# Fitting a small helical binder to an acetyltransferase

How does a small protein grip a surface that mixes greasy side chains, charged groups and exposed backbone? Burying a hydrophobic group can pay, but a polar group stripped of water needs a new partner. We face this problem with the ribosomal-protein-S18p-alanine acetyltransferase from Pseudohaliea and an 81-residue minibinder. Every structure and outcome here is computed; nothing has been measured.

The target sequence, possibly a single domain: MLRPALAEDLPAIVAIDQGNDGVGLLPSLYAELLPCAADGKGGEGGKGLLLVAETDGEHIAGFSACSQVLDEATLLALVVEPTRRGSGLGTALLAASVEALAAAGATRCLLEVRASNAAGLALYAAAGFREDGRRRGYYPGAGTLEREDAVLMSRELERE

The starting binder: DDDDIVFTFEQAAKVIKKLLPDDPHARAKLINYARFLANNGNNVISLDNVVKIWDQMKSINPDFDISIESFIDEFKRIKDR

The predicted pose of the binder on its target:
């Protein structure tokens, strides 16, 4: 079941993020994305979206975190537990996120992903994201001293 | 005193959008970085944090050629509106 996060979900979200080497999102930022905190003003939290994938009634198996400033949204994180990968949760989280962002007035969603993340690239491409470019040497390389490119992707959003 | 001047996240977002009109990915990255900085500081951005945003702009876009002094002036100008 996909639903907006509650404050009580934050420890599970942080645990999932840390188990997947999350990139730069502080626990306090996740709190800013809760529905009760956001009212669309800058400086006062801005707009945000934090969704969880709940399984078996109470287990949080994944989450997505998005921000929105004006008509542009960013997918900040999309993380699924390793034991639940390949189950369609990532696809479901992404689809729900895009739908909610469009309903909130976003006309474009942006993201960045490691060039080596084949599963993520395939997921985003299947969801209609297109590659806009790359930043060379953006991420530390896995198991080497060579740095890895970031792939920059975006999708136009329209509410049907 | 100018050393105690602070800015809002919205003011930072406006400056970033003004300075990066044609690079939506760099703009989004920097705006989200500014949100992190404001979130750490009771929803305000200090001058020290403005310097951190400037450093991040240079890191993301090596062709970014605005001095730190000009960058700070953009923040001060936005605040005066």
């Amino acid at each position: 079941m996909l639903r907006p996060a509650l404050a009580e979900d934050l420890p599970a979200i942080v645990a999932i993020d840390q188990g997947n080497d999350g990139v730069g999102l502080l626990p306090s930022l996740y709190a800013e994305l809760l529905p009760c905190a956001a009212d669309g003003k800058g400086g006062e939290g801005g707009k945000g979206l934090l969704l969880v994938a709940e399984t078996d009634g109470e287990h949080i198996a994944g989450f997505s975190a998005c921000s929105q400033v004006l008509d542009e949204a960013t997918l900040l994180a999309l993380v699924v537990e390793p034991t639940r990968r390949g189950s369609g949760l990532g696809t479901a989280l992404l689809a729900a996120s895009v739908e909610a962002l469009a309903a909130a007035g976003a006309t474009r969603c942006l993201l960045e992903v490691r060039a080596s993340n084949a599963a993520g690239l395939a997921l985003y491409a299947a969801a209609g994201f297109r590659e806009d470019g790359r930043r060379r040497g953006y991420y530390p390389g896995a198991g080497t001293l060579e740095r890895e490119d970031a792939v920059l992707m975006s999708r136009e959003l329209e509410r049907e | 005193d100018d050393d105690d001047i602070v800015f809002t996240f919205e003011q930072a977002a406006k400056v970033i959008k003004k300075l990066l009109p044609d690079d939506p990915h760099a703009r989004a990255k920097l705006i989200n970085y500014a949100r992190f900085l404001a979130n750490n500081g009771n929803n305000v951005i200090s001058l020290d944090n403005v310097v951190k945003i400037w450093d991040q702009m240079k890191s993301i876009n090596p062709d970014f050629d605005i001095s730190i002094e000009s960058f700070i002036d953009e923040f001060k100008r936005i605040k005066d509106r």

The starting design cannot be placed reliably on the target. Each round mutates the current lead, the best binder so far, and is judged against it.

## Round 1: K17R and N39G

Q: Binder Lys17, in helix 1, and Asn39, in helix 2, have no dependable contacts yet. Do K17R and N39G tend to improve or spoil predicted binding?

A: They tend to improve it, giving a new lead. Arg17 rests against the target's Leu70 and forms a salt bridge with Glu72, while Gly39 grazes its Glu32. Arginine's broad, charged tip plausibly suits this acidic patch, though the mutations share the credit.

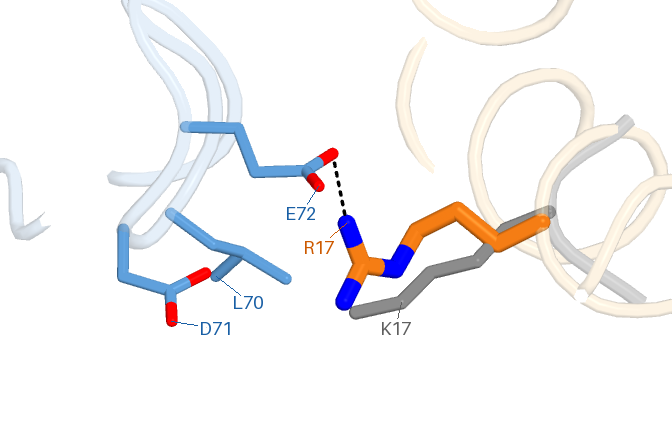
K17R beside target Leu70, Asp71 and Glu72, with the old side chain gray, the new one orange and target residues blue. These views use one predicted model apiece and draw its polar contacts as dashes; only those that persist from model to model count as bonds in the text.

## Round 2: A26L, R27M and I60T

Q: Binder Ala26 (helix 2) and Ile60 (helix 3) brush the target's Arg135. Arg27 (helix 2) pairs with its Glu72, near the like-charged Arg108. Could A26L, R27M and I60T weaken the interaction?

A: Yes, a large weakening is predicted, and we discard them. The binder no longer has a credible placement. Methionine cannot keep the salt bridge, making R27M a suspect, though not the only one.

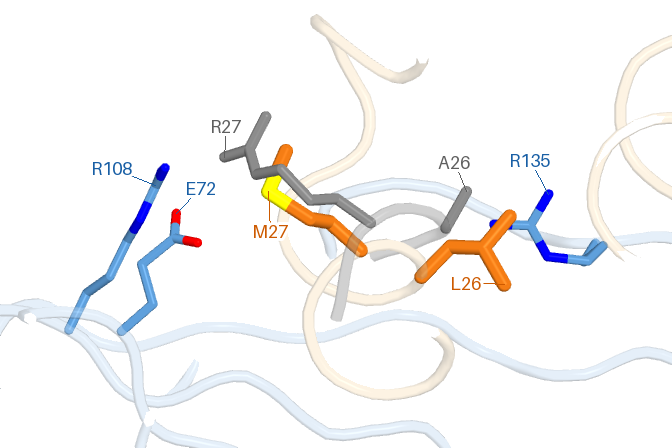
R27M and A26L, laid onto the earlier pose, with target Glu72, Arg108 and Arg135.

## Round 3: F9L

Q: Binder Phe9, in helix 1, lies against the target's Gly45 and Val69. With F9L as the only difference, would predicted binding remain the same?

A: No, it would increase, so we keep F9L. Leucine touches the same residues, and binder Glu10, Ala13 and Lys14 now reach target Leu70. The smaller side chain may let the helix settle closer, outweighing the loss of Arg17's salt bridge and Asn40's contacts with target Glu32.

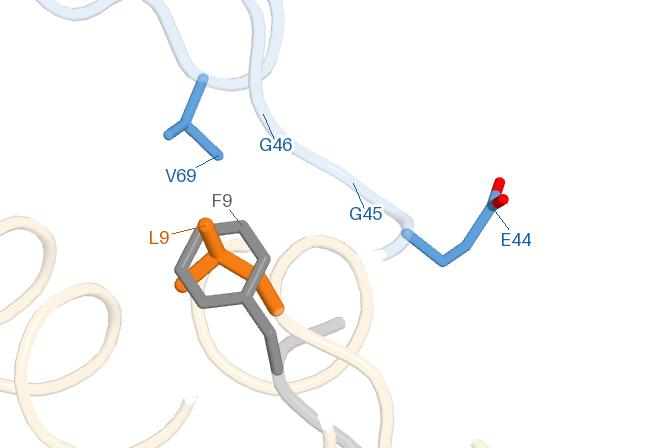
F9L with target Glu44, Gly45, Gly46 and Val69.

## Round 4: R35F, F36H and G39R

Q: Along helix 2, binder Arg35 hydrogen-bonds to the target's Ser67 and Lys47 backbone, Phe36 touches its Leu26, and Gly39 skims its Glu32. Following R35F, F36H and G39R, how does the binder compare?

A: It is predicted to bind better and becomes the lead. Phe35 nestles among target Glu32, Leu33, Gly46, Lys47 and Ser67. His36 meets Leu29 and hydrogen-bonds to Glu32. Arg39 reaches Ala37 and Ala38 and bonds to the backbone of Glu32 and Gly46. A buried ring flanked by hydrogen-bond donors seems to fit, but no single contribution is isolated.

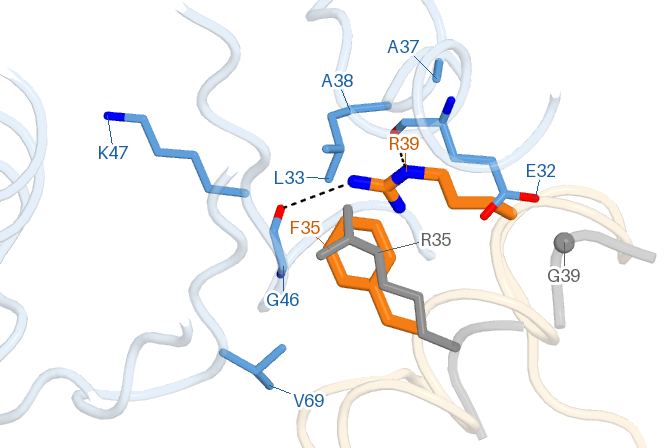
R35F and G39R with target Glu32, Leu33, Ala37, Ala38, Gly46, Lys47 and Val69.

## Round 5: A26K and I31A

Q: In helix 2, binder Ala26 grazes the target's Arg135 and Ile31 presses on its Val69. Is predicted binding impaired by A26K and I31A?

A: Not at all; it is enhanced, and both carry forward. Lys26 still only grazes Arg135, Ala31 keeps the Val69 contact, and binder Pro24 regains target Leu110. Less bulk at position 31 may ease the fit, though the contacts explain little.

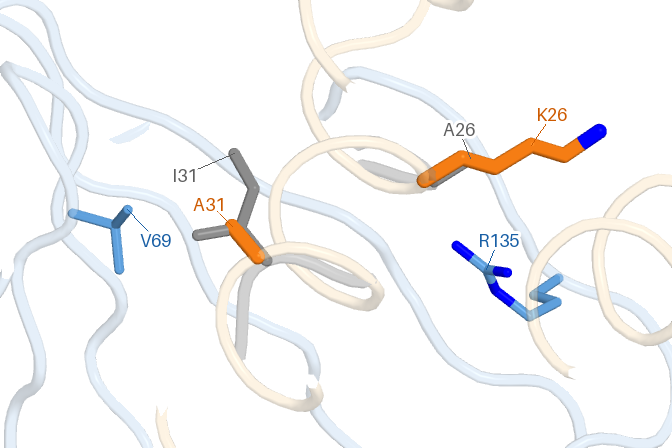
I31A and A26K with target Val69 and Arg135.

## Round 6: Q11E, H36F and N40P

Q: Binder Gln11, in helix 1, has no lasting target contact. His36 and Asn40, in helix 2, hydrogen-bond to the target's Glu32. Do Q11E, H36F and N40P improve or spoil predicted binding?

A: They seem to do neither, so the lead stands. Glu11 stays uninvolved, Pro40 touches Glu32, and Phe36 spreads across target Leu29, Glu32, Leu33 and Leu76. Extra hydrophobic contact may offset the lost hydrogen bonds.

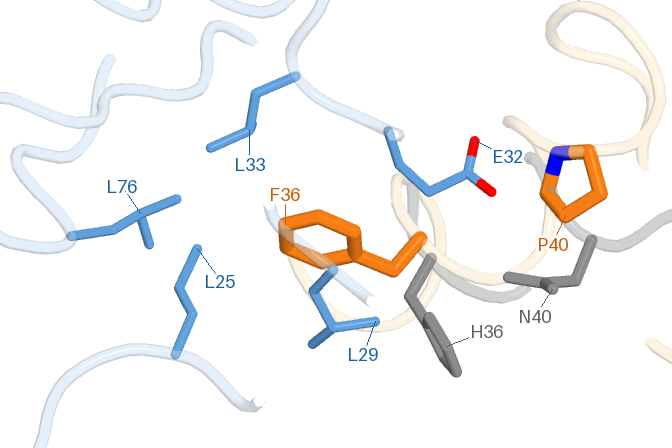
H36F and N40P with target Leu25, Leu29, Glu32, Leu33 and Leu76.

## Round 7: N40P

Q: Binder Asn40 hydrogen-bonds to the target's Glu32. Could N40P alone weaken the interaction?

A: Yes, the model says so, and we drop it. Pro40 holds no steady contact, while binder Phe35 loses target Glu32 and Arg39 loses Ala37. Proline cannot donate a hydrogen bond and may distort the helix end. Its companions in round 6 perhaps masked that cost.

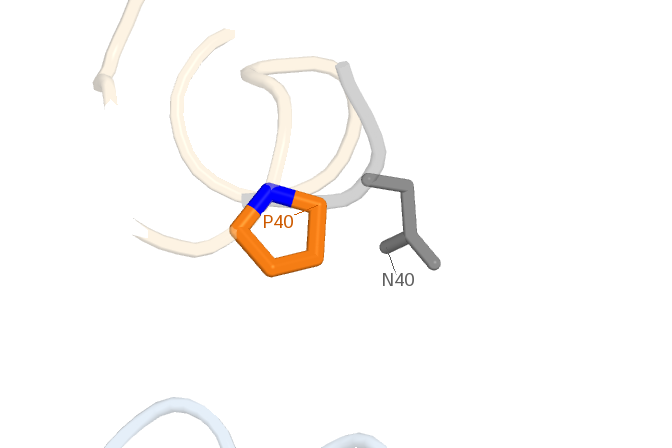
N40P, with the old binder laid onto the new pose and no target residue close enough to draw.

## Round 8: K29R and N43G

Q: Binder Lys29, in helix 2, forms a salt bridge with the target's Glu112 and a hydrogen bond with Tyr138. Asn43, in a loop, skims target residues 37 to 39. With K29R and N43G, would predicted binding remain the same?

A: Yes, roughly, and the lead stays. Arg29 gives up both bonds, lying against Tyr138 and the like-charged Arg135, and Gly43 loses touch. A new salt bridge from binder Arg39 to target Asp39 may compensate.

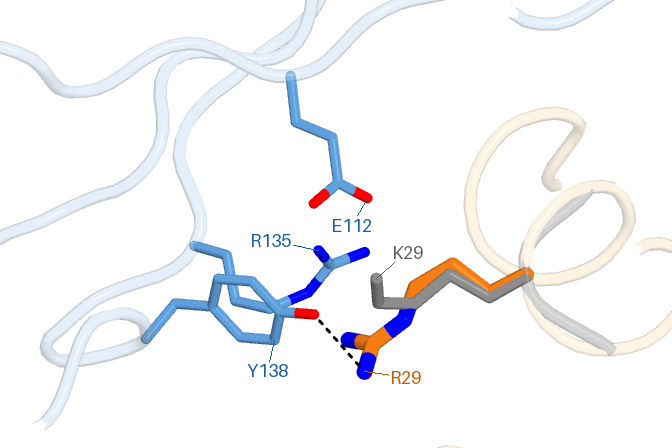
K29R with target Glu112, Arg135 and Tyr138.

## Round 9: K29R, H36F and E69Q

Q: Binder Lys29 engages the target's Glu112 and Tyr138, His36 engages its Leu29 and Glu32, and binder Glu69, in helix 4, has no regular partner. Following K29R, H36F and E69Q, how does the binder compare?

A: It is predicted to bind comparably and is not adopted. Arg29 again shifts toward target Arg135, Phe36 adds Leu33 and Leu76, and Gln69 remains idle. Position 36 apparently accepts either a polar ring or a greasy one.

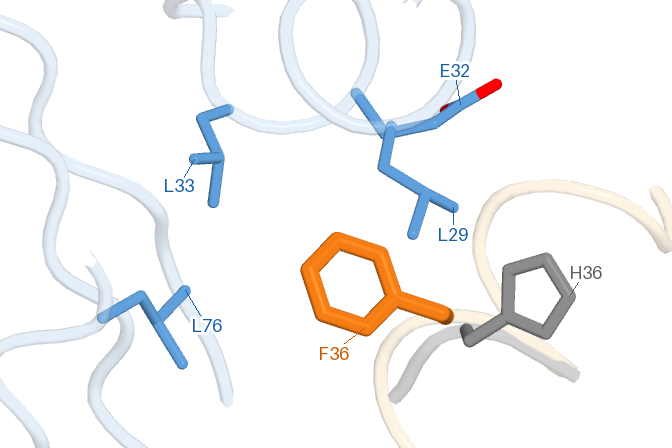
H36F with target Leu29, Glu32, Leu33 and Leu76.

## Round 10: R17Q, F35W and R39E

Q: Binder Arg17 now pairs with the target's Asp71 and Glu72. Phe35 sits among its Glu32, Leu33, Gly46, Lys47 and Val69, and Arg39 bonds to its Gly46 backbone. Is predicted binding impaired by R17Q, F35W and R39E?

A: Yes, severely, so we reject them. Gln17 loses the salt bridges, Trp35 shifts toward target Gly48 and Ser67, and Glu39 touches only Glu32. Removing positive charge opposite acidic residues probably hurts, and tryptophan may be too bulky.

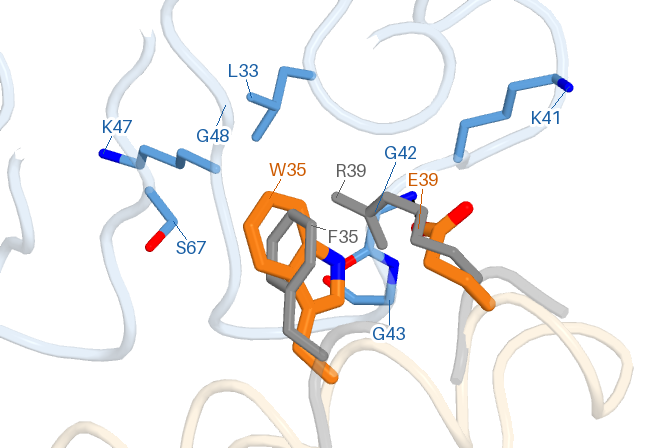
F35W and R39E with target Leu33, Lys41, Gly42, Gly43, Lys47, Gly48 and Ser67.

## Round 11: H36D and R39K

Q: Binder His36 hydrogen-bonds to the target's Glu32, while Arg39 spans its Glu32, Ala37, Ala38 and Gly46. Do H36D and R39K improve or spoil predicted binding?

A: They tend to spoil it, and neither is kept. Asp36 brings negative charge up to Glu32. Lys39 stays positive but loses the alanines and the backbone bond. Repulsion and lysine's shorter reach could both contribute.

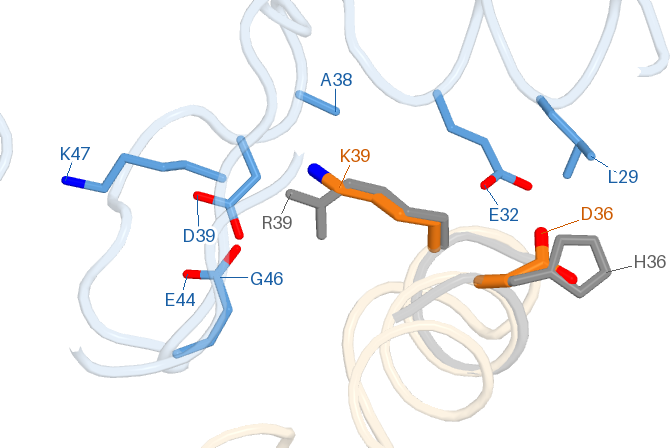
R39K and H36D with target Leu29, Glu32, Ala38, Asp39, Glu44, Gly46 and Lys47.

## Round 12: R17Y and F35L

Q: Binder Arg17 holds the target's Asp71 and Glu72, and Phe35 lies between its Leu33, Gly46 and Val69. Could R17Y and F35L weaken the interaction?

A: Yes, weaker binding is expected, so the lead is unchanged. Tyr17 replaces the salt bridges with hydrogen bonds to target Glu72 and the Val69 backbone. Leu35 reaches only Val69, and neighboring His36 and Arg39 lose contacts. Leucine may underfill the space, although the lost charge could also matter.

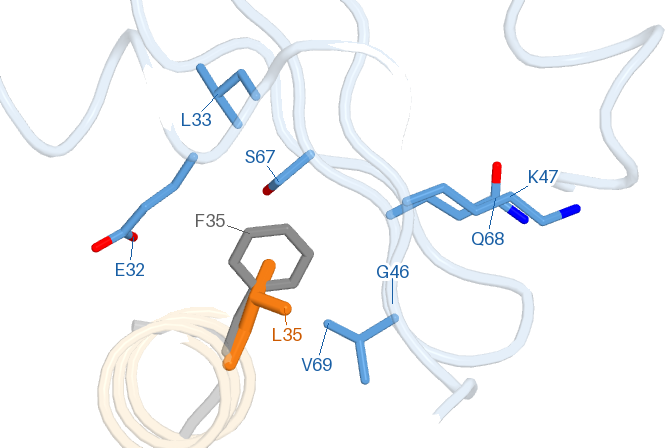
F35L with target Glu32, Leu33, Gly46, Lys47, Ser67, Gln68 and Val69.

## Round 13: R17Y and F35N

Q: Take binder Arg17 and Phe35 again, with those same target partners. With R17Y and F35N, would predicted binding remain the same?

A: No, it would fall sharply, and we discard the pair. Tyr17 still bonds to target Glu72, Asn35 touches only Val69, and binder His36 slips off target Leu29 and Glu32. Only position 35 differs from round 12, suggesting that a small polar group suits this spot even less than leucine.

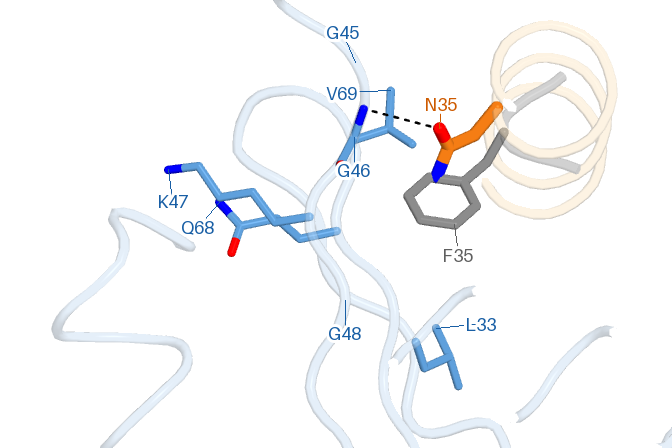
F35N with target Leu33, Gly45, Gly46, Lys47, Gly48, Gln68 and Val69.

## Round 14: E10R

Q: Binder Glu10, in helix 1, touches the target's Leu70 and sits near its like-charged Glu44. Following E10R, how does the binder compare?

A: Predicted binding is similar, so we retain the lead. Arg10 meets target Gly45 and makes a backbone-to-backbone hydrogen bond with Glu44, but no salt bridge. Binder Leu9 meanwhile loses target Val69. Perhaps the original repulsion costs little beside a glycine-rich, presumably flexible loop.

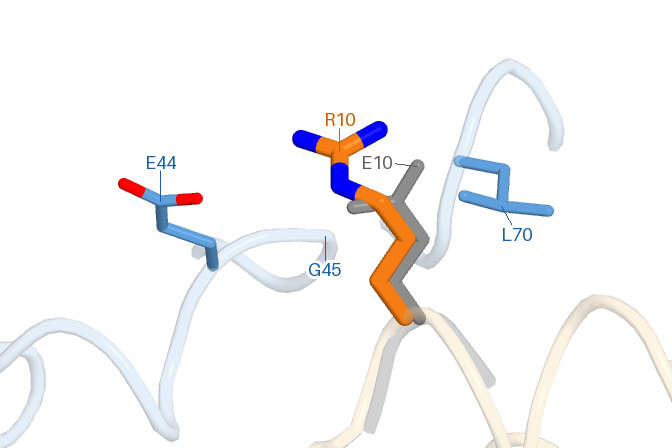
E10R with target Glu44, Gly45 and Leu70.

## Round 15: L9Q and R27M

Q: Binder Leu9 covers the target's Gly45 and Val69, and Arg27 pairs with its Glu72. Is predicted binding impaired by L9Q and R27M?

A: Yes, greatly, and both are dropped. No trustworthy arrangement of the complex remains. As in round 2, this accompanies R27M, which points to the lost salt bridge, but a polar glutamine facing Val69 could also be responsible.

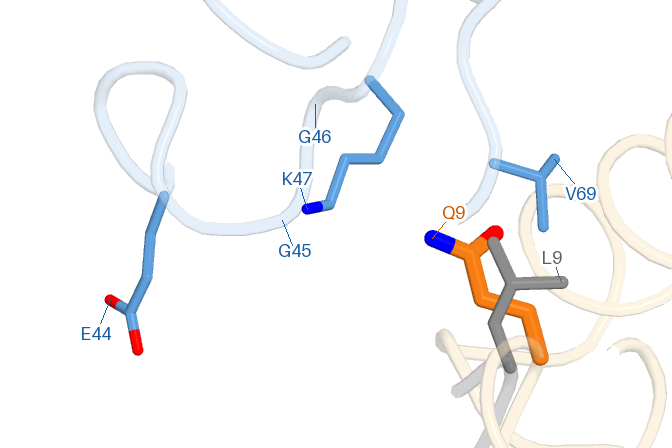
L9Q with target Glu44, Gly45, Gly46, Lys47 and Val69.

## Round 16: K26F and F35K

Q: Binder Lys26 brushes the target's Arg135, while Phe35 contacts Leu33, Val69 and their neighbors. Do K26F and F35K improve or spoil predicted binding?

A: They tend to spoil it, so the lead holds. Phe26 remains peripheral. Lys35 hydrogen-bonds to target Ser67 and the Lys47 backbone, as Arg35 once did, but leaves Glu32 and Leu33. Those bonds probably cannot replace the ring's broad contact.

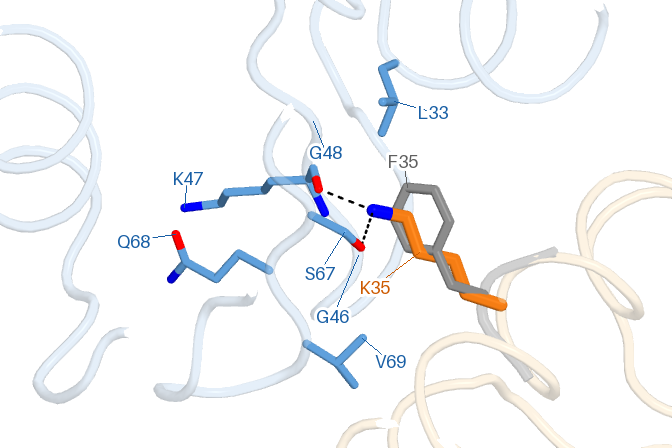
F35K with target Leu33, Gly46, Lys47, Gly48, Ser67, Gln68 and Val69.

## Round 17: L47A

Q: Binder Leu47, in helix 3, makes no persistent contact with the target. Could L47A weaken the interaction?

A: Unlikely; predicted binding stays similar, and we keep the lead. Ala47 is equally uninvolved, presumably because this position lies outside the interface.

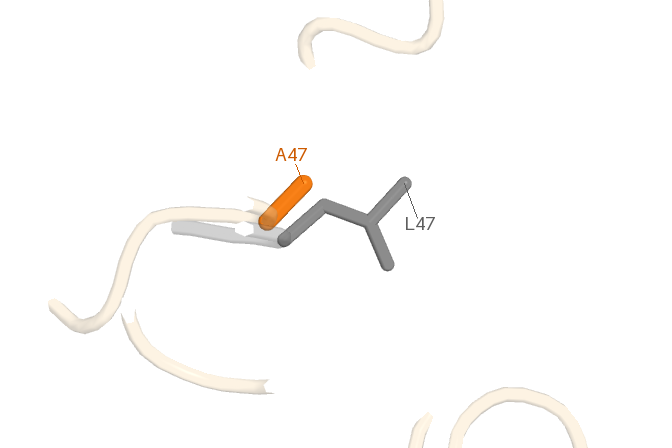
L47A, with no target residue close enough to draw.

## Round 18: K14Q and A31G

Q: Binder Lys14, in helix 1, grazes the target's Leu70, and Ala31 rests on its Val69. With K14Q and A31G, would predicted binding remain the same?

A: Yes, about the same, and neither is adopted. Gln14 still grazes Leu70, while binder Gly31 and Leu9 draw away from target Val69. Further shrinking position 31 seems to offer nothing.

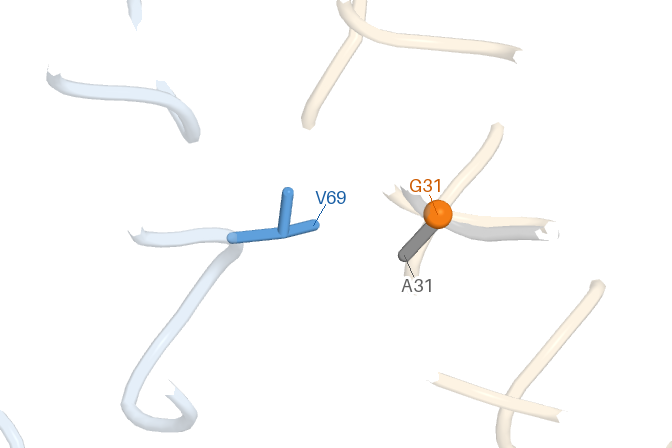
A31G with target Val69.

## What this target wants

The best design comes from round 5 and carries F9L, K17R, A26K, I31A, R35F, F36H and N39R. It has a confidently modelled interface and is predicted to bind far better than the start.

Its sequence: DDDDIVFTLEQAAKVIRKLLPDDPHKRAKLANYAFHLARNGNNVISLDNVVKIWDQMKSINPDFDISIESFIDEFKRIKDR

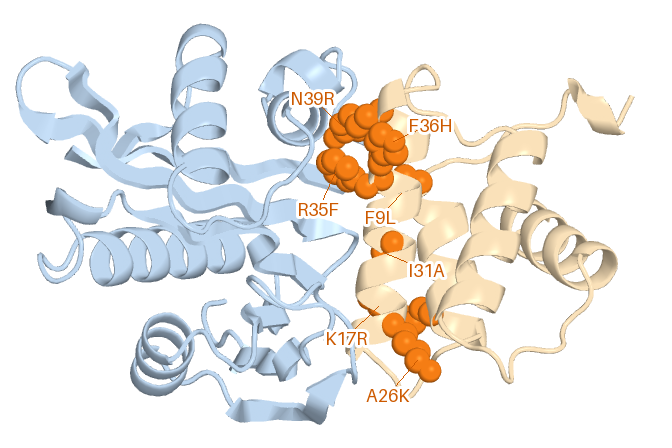
The final complex, with the target pale blue, the binder pale orange and side chains that differ from the start as orange spheres.

The predictions favor an interface carried by the binder's first two helices. Helix 1 offers leucine at 9 to the target's Gly45 and Val69, and arginine at 17 to its Asp71 and Glu72. Helix 2 supplies another arginine, at 27, for Glu72, and a small residue at 31 against Val69. Binder His25 and Asn32, never varied, hydrogen-bond to target Asp132 and to Ser67 and Thr74, respectively.

Farther along, the predictions favor phenylalanine at binder position 35, histidine or phenylalanine at 36, arginine at 39 and asparagine at 40, all gathered around the target's Glu32. Binder positions 10, 11, 14, 43, 47 and 69 appear tolerant, and 29 accepts lysine or arginine.

The models disfavor removing the binder's arginines, putting acids near target Glu32, exchanging Phe35 for a smaller, larger or polar group, and introducing proline alone at 40. Apart from that proline, these cautions rest on combined mutations, so individual blame remains an inference.